# Minibinder substitutions against transcription antitermination protein NusB

Target, NusB from Gammaproteobacteria: MLLQALYQWEMARAPVNEILAEFLVYYQGKIDRDFFKEVFPQVVANVPGLDAMMAPWLDREMSALDPIELSLLRLGLYELEHRIDVPYKVVINEAVELAKVFGATDSHKYINGVLDRASKTLRVLEQRGSGRV

Starting binder: ELYELIKEKAGSVSIYGYRIVRYYAKEAKSAEEFIRIMNDYIEEFKGSSDAYRGLRSLSDDDFTRIYNLARQ

Predicted structure:
Amino acid sequence: MLLQALYQWEMARAPVNEILAEFLVYYQGKIDRDFFKEVFPQVVANVPGLDAMMAPWLDREMSALDPIELSLLRLGLYELEHRIDVPYKVVINEAVELAKVFGATDSHKYINGVLDRASKTLRVLEQRGSGRV
Amino acid sequence: ELYELIKEKAGSVSIYGYRIVRYYAKEAKSAEEFIRIMNDYIEEFKGSSDAYRGLRSLSDDDFTRIYNLARQ
Repeated sequence: MLLQALYQWEMARAPVNEILAEFLVYYQGKIDRDFFKEVFPQVVANVPGLDAMMAPWLDREMSALDPIELSLLRLGLYELEHRIDVPYKVVINEAVELAKVFGATDSHKYINGVLDRASKTLRVLEQRGSGRV
Repeated sequence: ELYELIKEKAGSVSIYGYRIVRYYAKEAKSAEEFIRIMNDYIEEFKGSSDAYRGLRSLSDDDFTRIYNLARQ
């Protein structure tokens, strides 16, 4: 759901509120409705900062990214920066799994590399102090 | 199926809570390690994070069942 909404926002340039309303009607009764209502607008609101943060870590122009890859990077970076209650390994694992399902053949490798590098900057304390895994 | 077991025992579970439980149920070396990891996170964020909503009500037996189910 959230990945599909971010993809549609990137492709259609529609207002966030219109995409939000459409997806909430379609996904009525789905367990993730509250999550989507909270997170989707927050990711979109942070896109300029997320894009600026990721740019030095990319090996190509942002415009050359597959829209699925761009959406996964934006979501993953949002979570790494703003959801410190979610372990960085969990954030990266979910993004990689989604890339395997929805991305091109090697998208998951690219997503893993970028987000792993980002976690070394964004989750320094978790990486230094983590003896848990 | 794993989601349904977690929701049944916890009463509610967020998508982040589900992802965290699922990840560590598969990554931990034993059910005991899984329980320790989960209790550490739940205590660290108790009451302050919606990611762990409902997970505090899970018993050690509940976590063990979750661990075994995730590895089938």

All structures and outcomes here are computed, not measured, and real binding may differ.

## The rim and the loop beside target D85

For the mutant with Y3→H and E44→A, predicted binding is about unchanged from the baseline, initially the starting binder. Helix 1 loses Y3's packing on target I31, and helix 3 loses E44's salt bridge to target R132, so both contacts look dispensable. Here and throughout, substitutions carry forward only if they improve on the baseline.

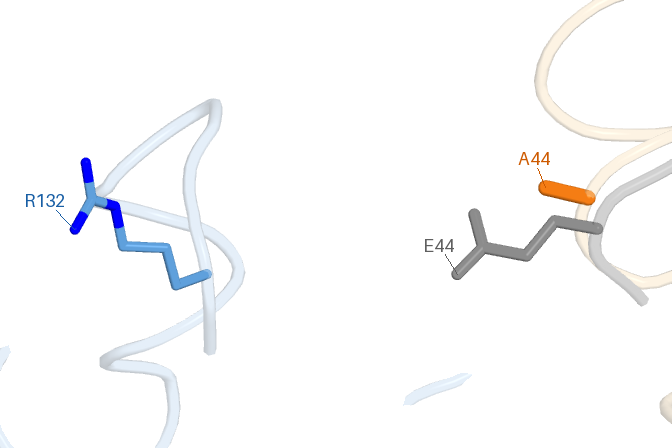
E44→A beside target R132, with the old side chain gray, the new one orange and the target's residues blue. Each close-up shows one of several predicted models, with close polar atoms joined by dashes; the text goes by what most predictions agree on, which may be fewer bonds.

Incorporating S49→F is predicted to reduce affinity. The binder's loop serine hydrogen-bonds to target D85, whereas phenylalanine can only pack against I84 and D85. The binder's Y52 also loses its hydrogen bond to the D85 backbone. Its Y41 and A51 form new bonds to D85, apparently without making up the loss.

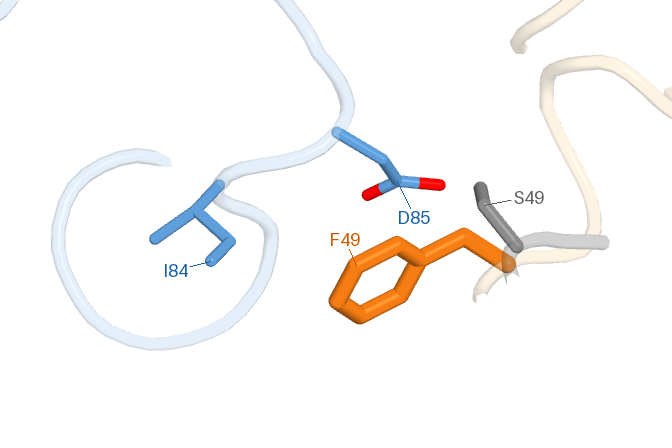
S49→F with target I84 and D85.

Once Y3→M is introduced, the modelled interaction stays much the same. Methionine, like histidine, does not keep the tyrosine's contact with target I31, again suggesting that this part of helix 1 contributes little.

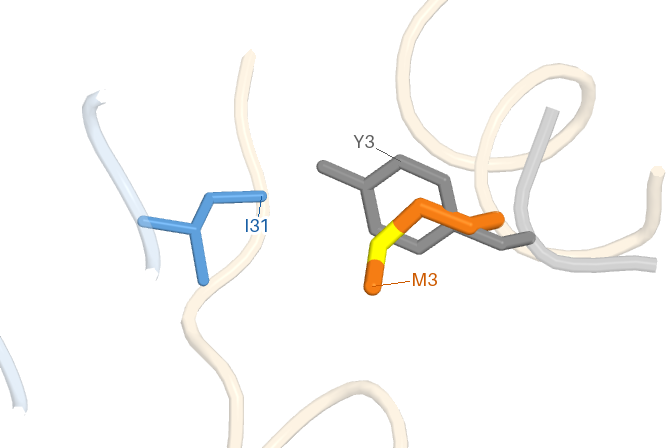
Y3→M with target I31.

## Helix 2, helix 3 and the adjoining loop

Computationally, the binder carrying R19→D and Y52→F binds less favorably than the baseline. In helix 2, R19 forms salt bridges with target E79 and E94; aspartate removes them and sets a negative charge beside E94. Phenylalanine lacks the hydroxyl that links the binder's Y52 to the target's D85 backbone, and only grazes that residue. Either change could be responsible.

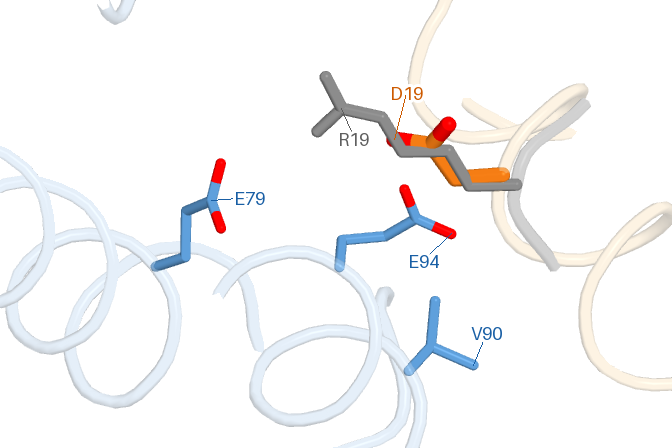
R19→D with target E79, V90 and E94.

Under the I37→M mutant, interaction with the target is expected to be disfavored. This helix 3 isoleucine only brushes target R132, and methionine makes no lasting contact. The cost may be indirect: the binder's Y52 again lets go of target D85, while its Y41 bonds to that backbone instead.

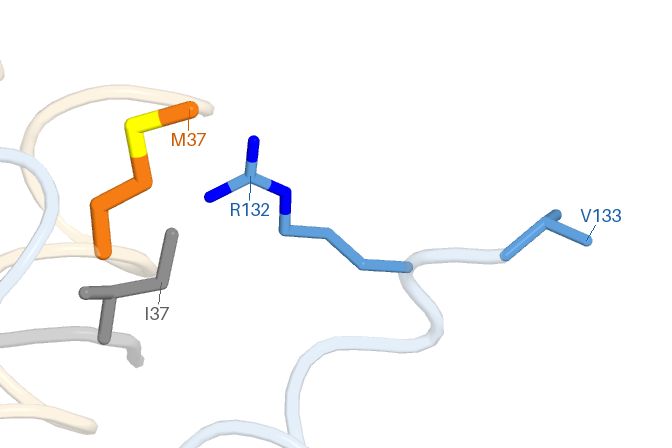
I37→M with target R132 and V133.

The model's verdict on Y16→F with Y23→T is greatly impaired binding. In the baseline's helix 2, Y16 packs against target F35, E79, R83 and V86 and hydrogen-bonds to E79, while Y23 lies on target K89, V90 and N93. The mutant gives up a hydroxyl at one position and a broad ring at the other. It has no reliable predicted placement, so its contacts cannot be read, and neither substitution can be singled out.

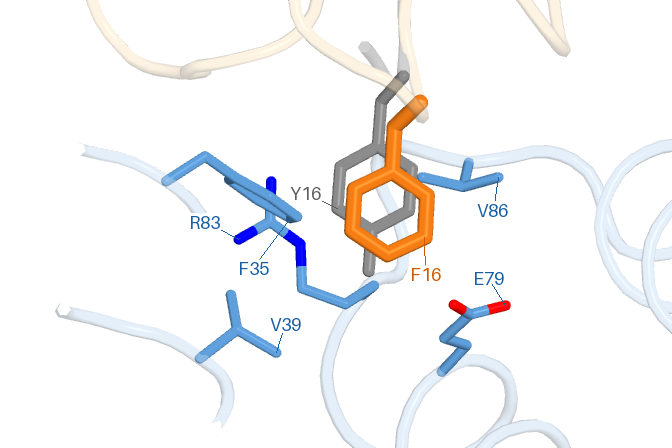
Y16→F with target F35, V39, E79, R83 and V86.

For I37→V with S49→Y, the prediction is weaker binding than the baseline. Valine loses the faint contact with target R132. Tyrosine, like phenylalanine before it, packs on target I84 and D85 without the serine's hydrogen bond. The binder's Y52 leaves D85, and its I20 leaves target V86. This fits a loop that has trouble accommodating a ring at position 49, though the valine may contribute.

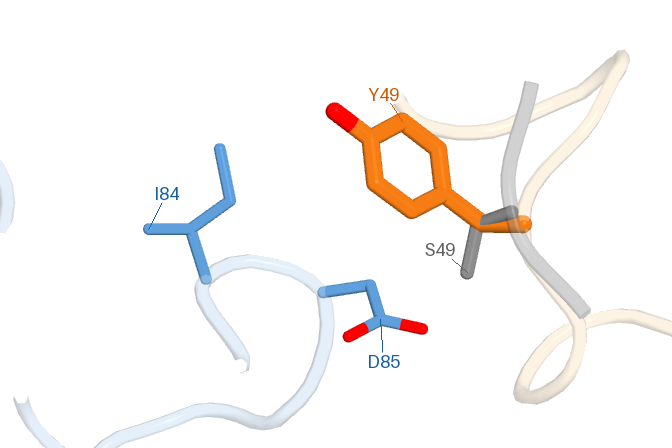
S49→Y with target I84 and D85.

## Around target D32, F35 and R83

Incorporating I15→L and D40→T is not expected to alter affinity appreciably. I15 in helix 2 packs on target D32 and F35, whereas leucine only skims D32. Threonine drops D40's marginal contact between helix 3 and target R132. Snug hydrophobic packing at binder position 15 thus seems unnecessary.

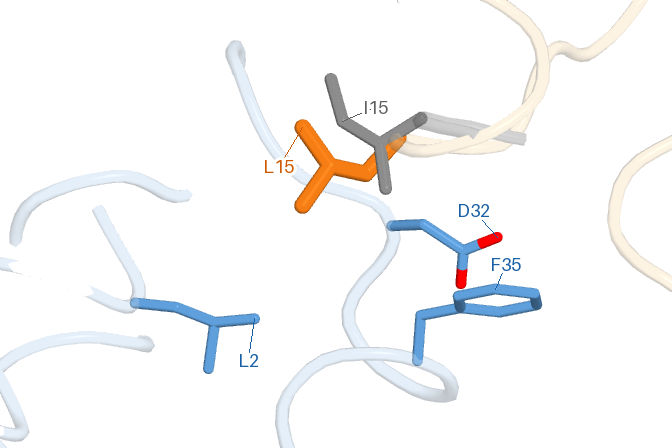
I15→L with target L2, D32 and F35.

Once E33→Y and A51→F are introduced, the predicted interaction weakens sharply. E33 in helix 3 has no stable contact with the target, and the loop's A51 lies just within reach of target R83 and D85. A ring in place of alanine might crowd that loop, but the mutant cannot be placed with confidence, and either substitution could be the cause.

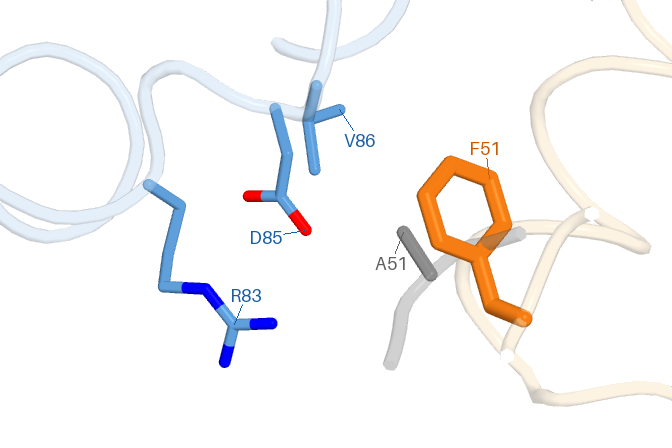
A51→F with target R83, D85 and V86.

Computationally, the binder carrying I15→E binds more favorably, and it becomes the baseline. Glutamate keeps the packing on target F35, and its backbone now hydrogen-bonds to target D32, although its charge sits near that of target E94. A polar residue may let the start of helix 2 settle better. A backbone bond needs no particular side chain, however, so the contacts explain the gain only in part.

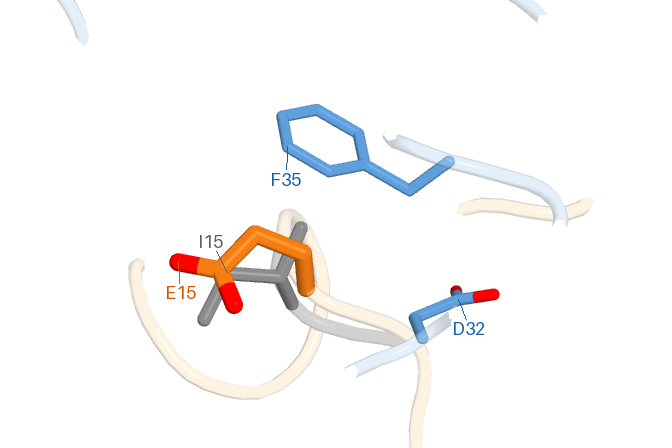
I15→E with target D32 and F35.

## Helix 4 and the aromatic residues facing the target

Under the F63→W mutant, predicted interaction with the target is essentially unaffected. Neither ring at this helix 4 position makes steady contact with NusB, so the larger one has no evident partner.

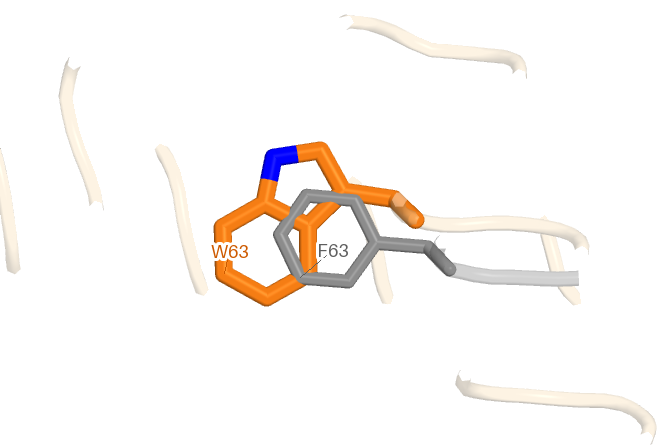
F63→W, with no target residue near enough to be drawn.

The model's result for F45→N is impaired binding. In helix 3, F45 packs against target D85, which the smaller, polar asparagine hardly reaches. Once more the binder's Y52 loses its hold on D85, and Y41 takes up a backbone hydrogen bond. The ring may help position the binder's loop as well as cover the target.

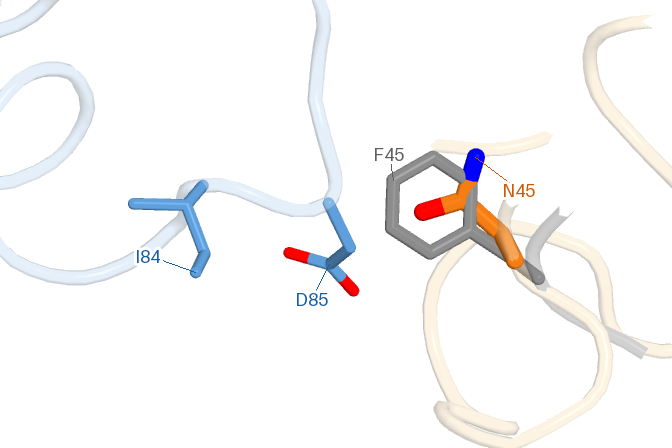
F45→N with target I84 and D85.

For Y41→H, predicted binding is about level with the baseline. The helix 3 tyrosine rests on target P87, while histidine rests on target V133. Either the contacts are of similar worth or neither matters much.

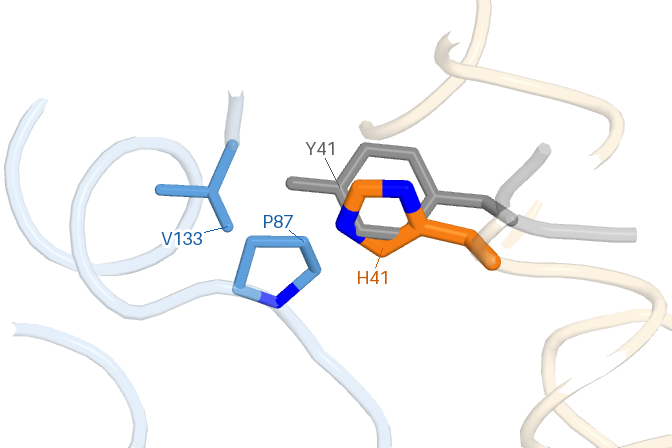
Y41→H with target P87 and V133.

Incorporating Y16→K is predicted to lower affinity. Lysine loses the tyrosine's packing on target F35 and E79 and its hydrogen bond to E79. It forms a salt bridge with target D85 but lies near the positive target R83. The binder shifts: its E15 gains a salt bridge to R83 but loses the bond to target D32, and its I20 and Y24 lose packing on target V86 and V90, respectively. New ion pairs seem a poor exchange for a well-seated ring.

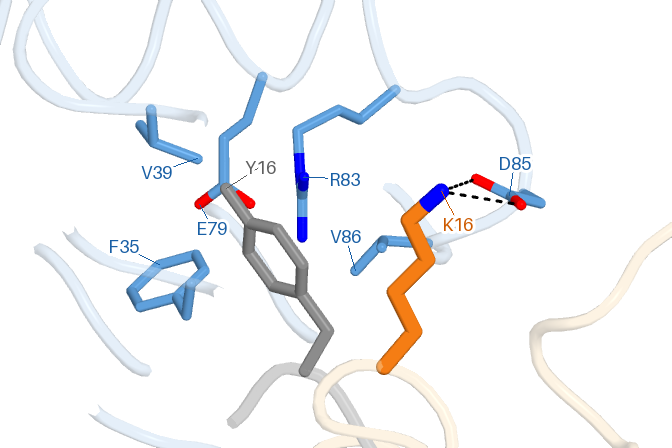
Y16→K with target F35, V39, E79, R83, D85 and V86.

Once T64→V is introduced, the computed interaction persists with little change. Swapping a hydroxyl for a methyl group here in helix 4 neither makes nor breaks a steady contact with the target.

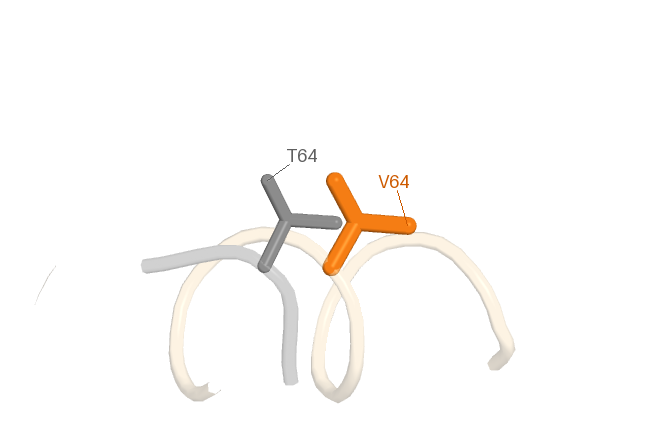
T64→V, with no target residue close enough to show.

## The acidic patches and the binder's outlying loops

Computationally, the binder carrying E15→S and F45→M binds far less favorably than the baseline. Serine keeps the backbone bond to target D32, adds another hydrogen bond to it, and packs on D32 and target F35. Methionine still packs on target D85, and the binder's Y41 gains a bond to that backbone. These contacts do not explain the drop. Losing the F45 ring is a possible cause, given the asparagine mutant, but the serine cannot be excluded.

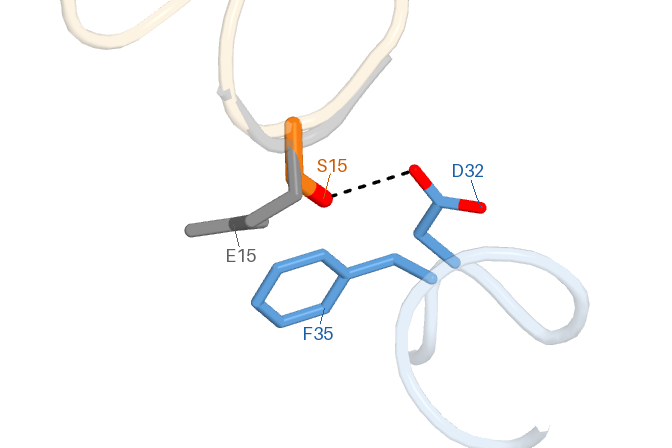
E15→S with target D32 and F35.

Under the mutant with E1→S and A28→S, interaction with the target is predicted to be much more favorable, and both substitutions enter the baseline. Neither binder loop position steadily touches the target, before or after. The only added contact is packing of the binder's E15 on target D32, which hardly accounts for so large a gain. An effect on the binder's own shape or charge is possible, and neither serine can be credited alone.

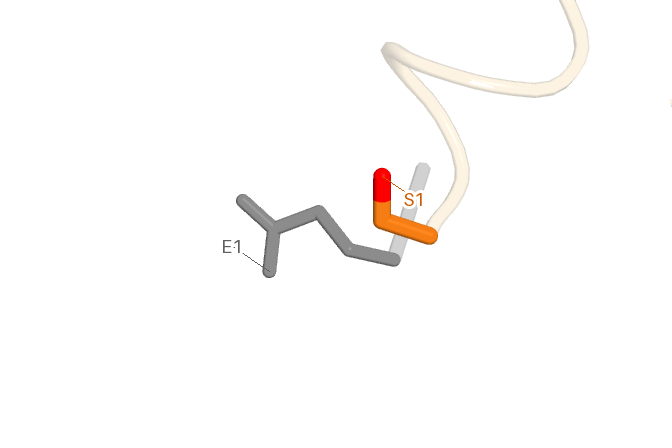
E1→S, with no target residue near enough to appear.

The model's output for R19→T is severely impaired binding. Threonine still packs on target E94 but, being short and neutral, cannot form salt bridges with E79 and E94. The binder's I20 also loses target V90, its Y52 loses the bond to the target's D85 backbone, and its D50 comes near the similarly charged target E38. Together with the earlier aspartate mutant, this suggests that the arginine anchors helix 2.

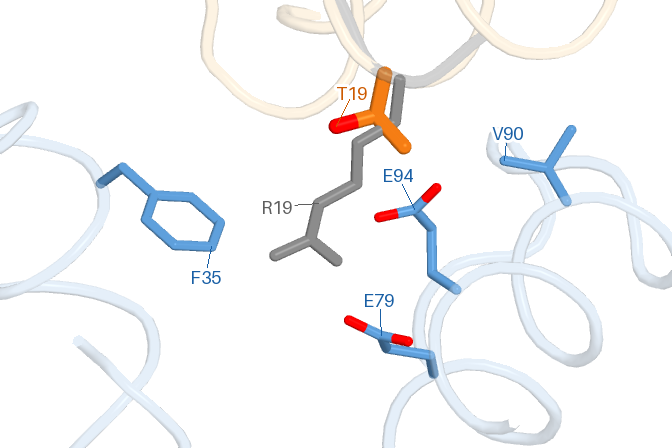
R19→T with target F35, E79, V90 and E94.

## What NusB wants from a binder

The best design carries E1→S, I15→E and A28→S. It is predicted to bind far better than the starting binder, with a confidently modelled interface.

Final binder: SLYELIKEKAGSVSEYGYRIVRYYAKESKSAEEFIRIMNDYIEEFKGSSDAYRGLRSLSDDDFTRIYNLARQ

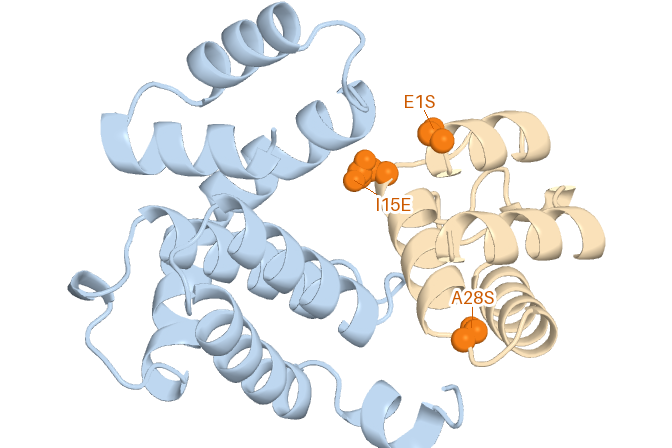
The final complex, with the target pale blue, the binder pale orange and the side chains that differ from the start as orange spheres.

The predictions favor an interface carried by helix 2. Binder position 19 suits a long, positive side chain reaching target E79 and E94. Position 16 suits tyrosine, which packs among target F35, V39, R83 and V86 and hydrogen-bonds to E79. Glutamate is preferred to isoleucine at position 15, beside target D32. The binder's R22 also pairs with E94, and its I20, Y23 and Y24 cover the target surface around P87 and V90, though none of these was changed alone.

Around target D85, the predictions favor phenylalanine at binder position 45, a small hydrogen-bonding residue at 49, and Y52 bonded to the target's backbone. They also favor keeping the binder's I37 and, for unclear reasons, the serine pair at 1 and 28. Binder positions 3, 40, 41, 44, 63 and 64 tolerate the substitutions tried.

The changes to avoid are removing the positive charge at binder position 19, replacing the ring at 16 with lysine or at 45 with asparagine, and putting a ring at 49. Every mutant in which the binder's Y52 loses its hydrogen bond to target D85 is predicted to bind more weakly, even when Y41 takes over that backbone contact.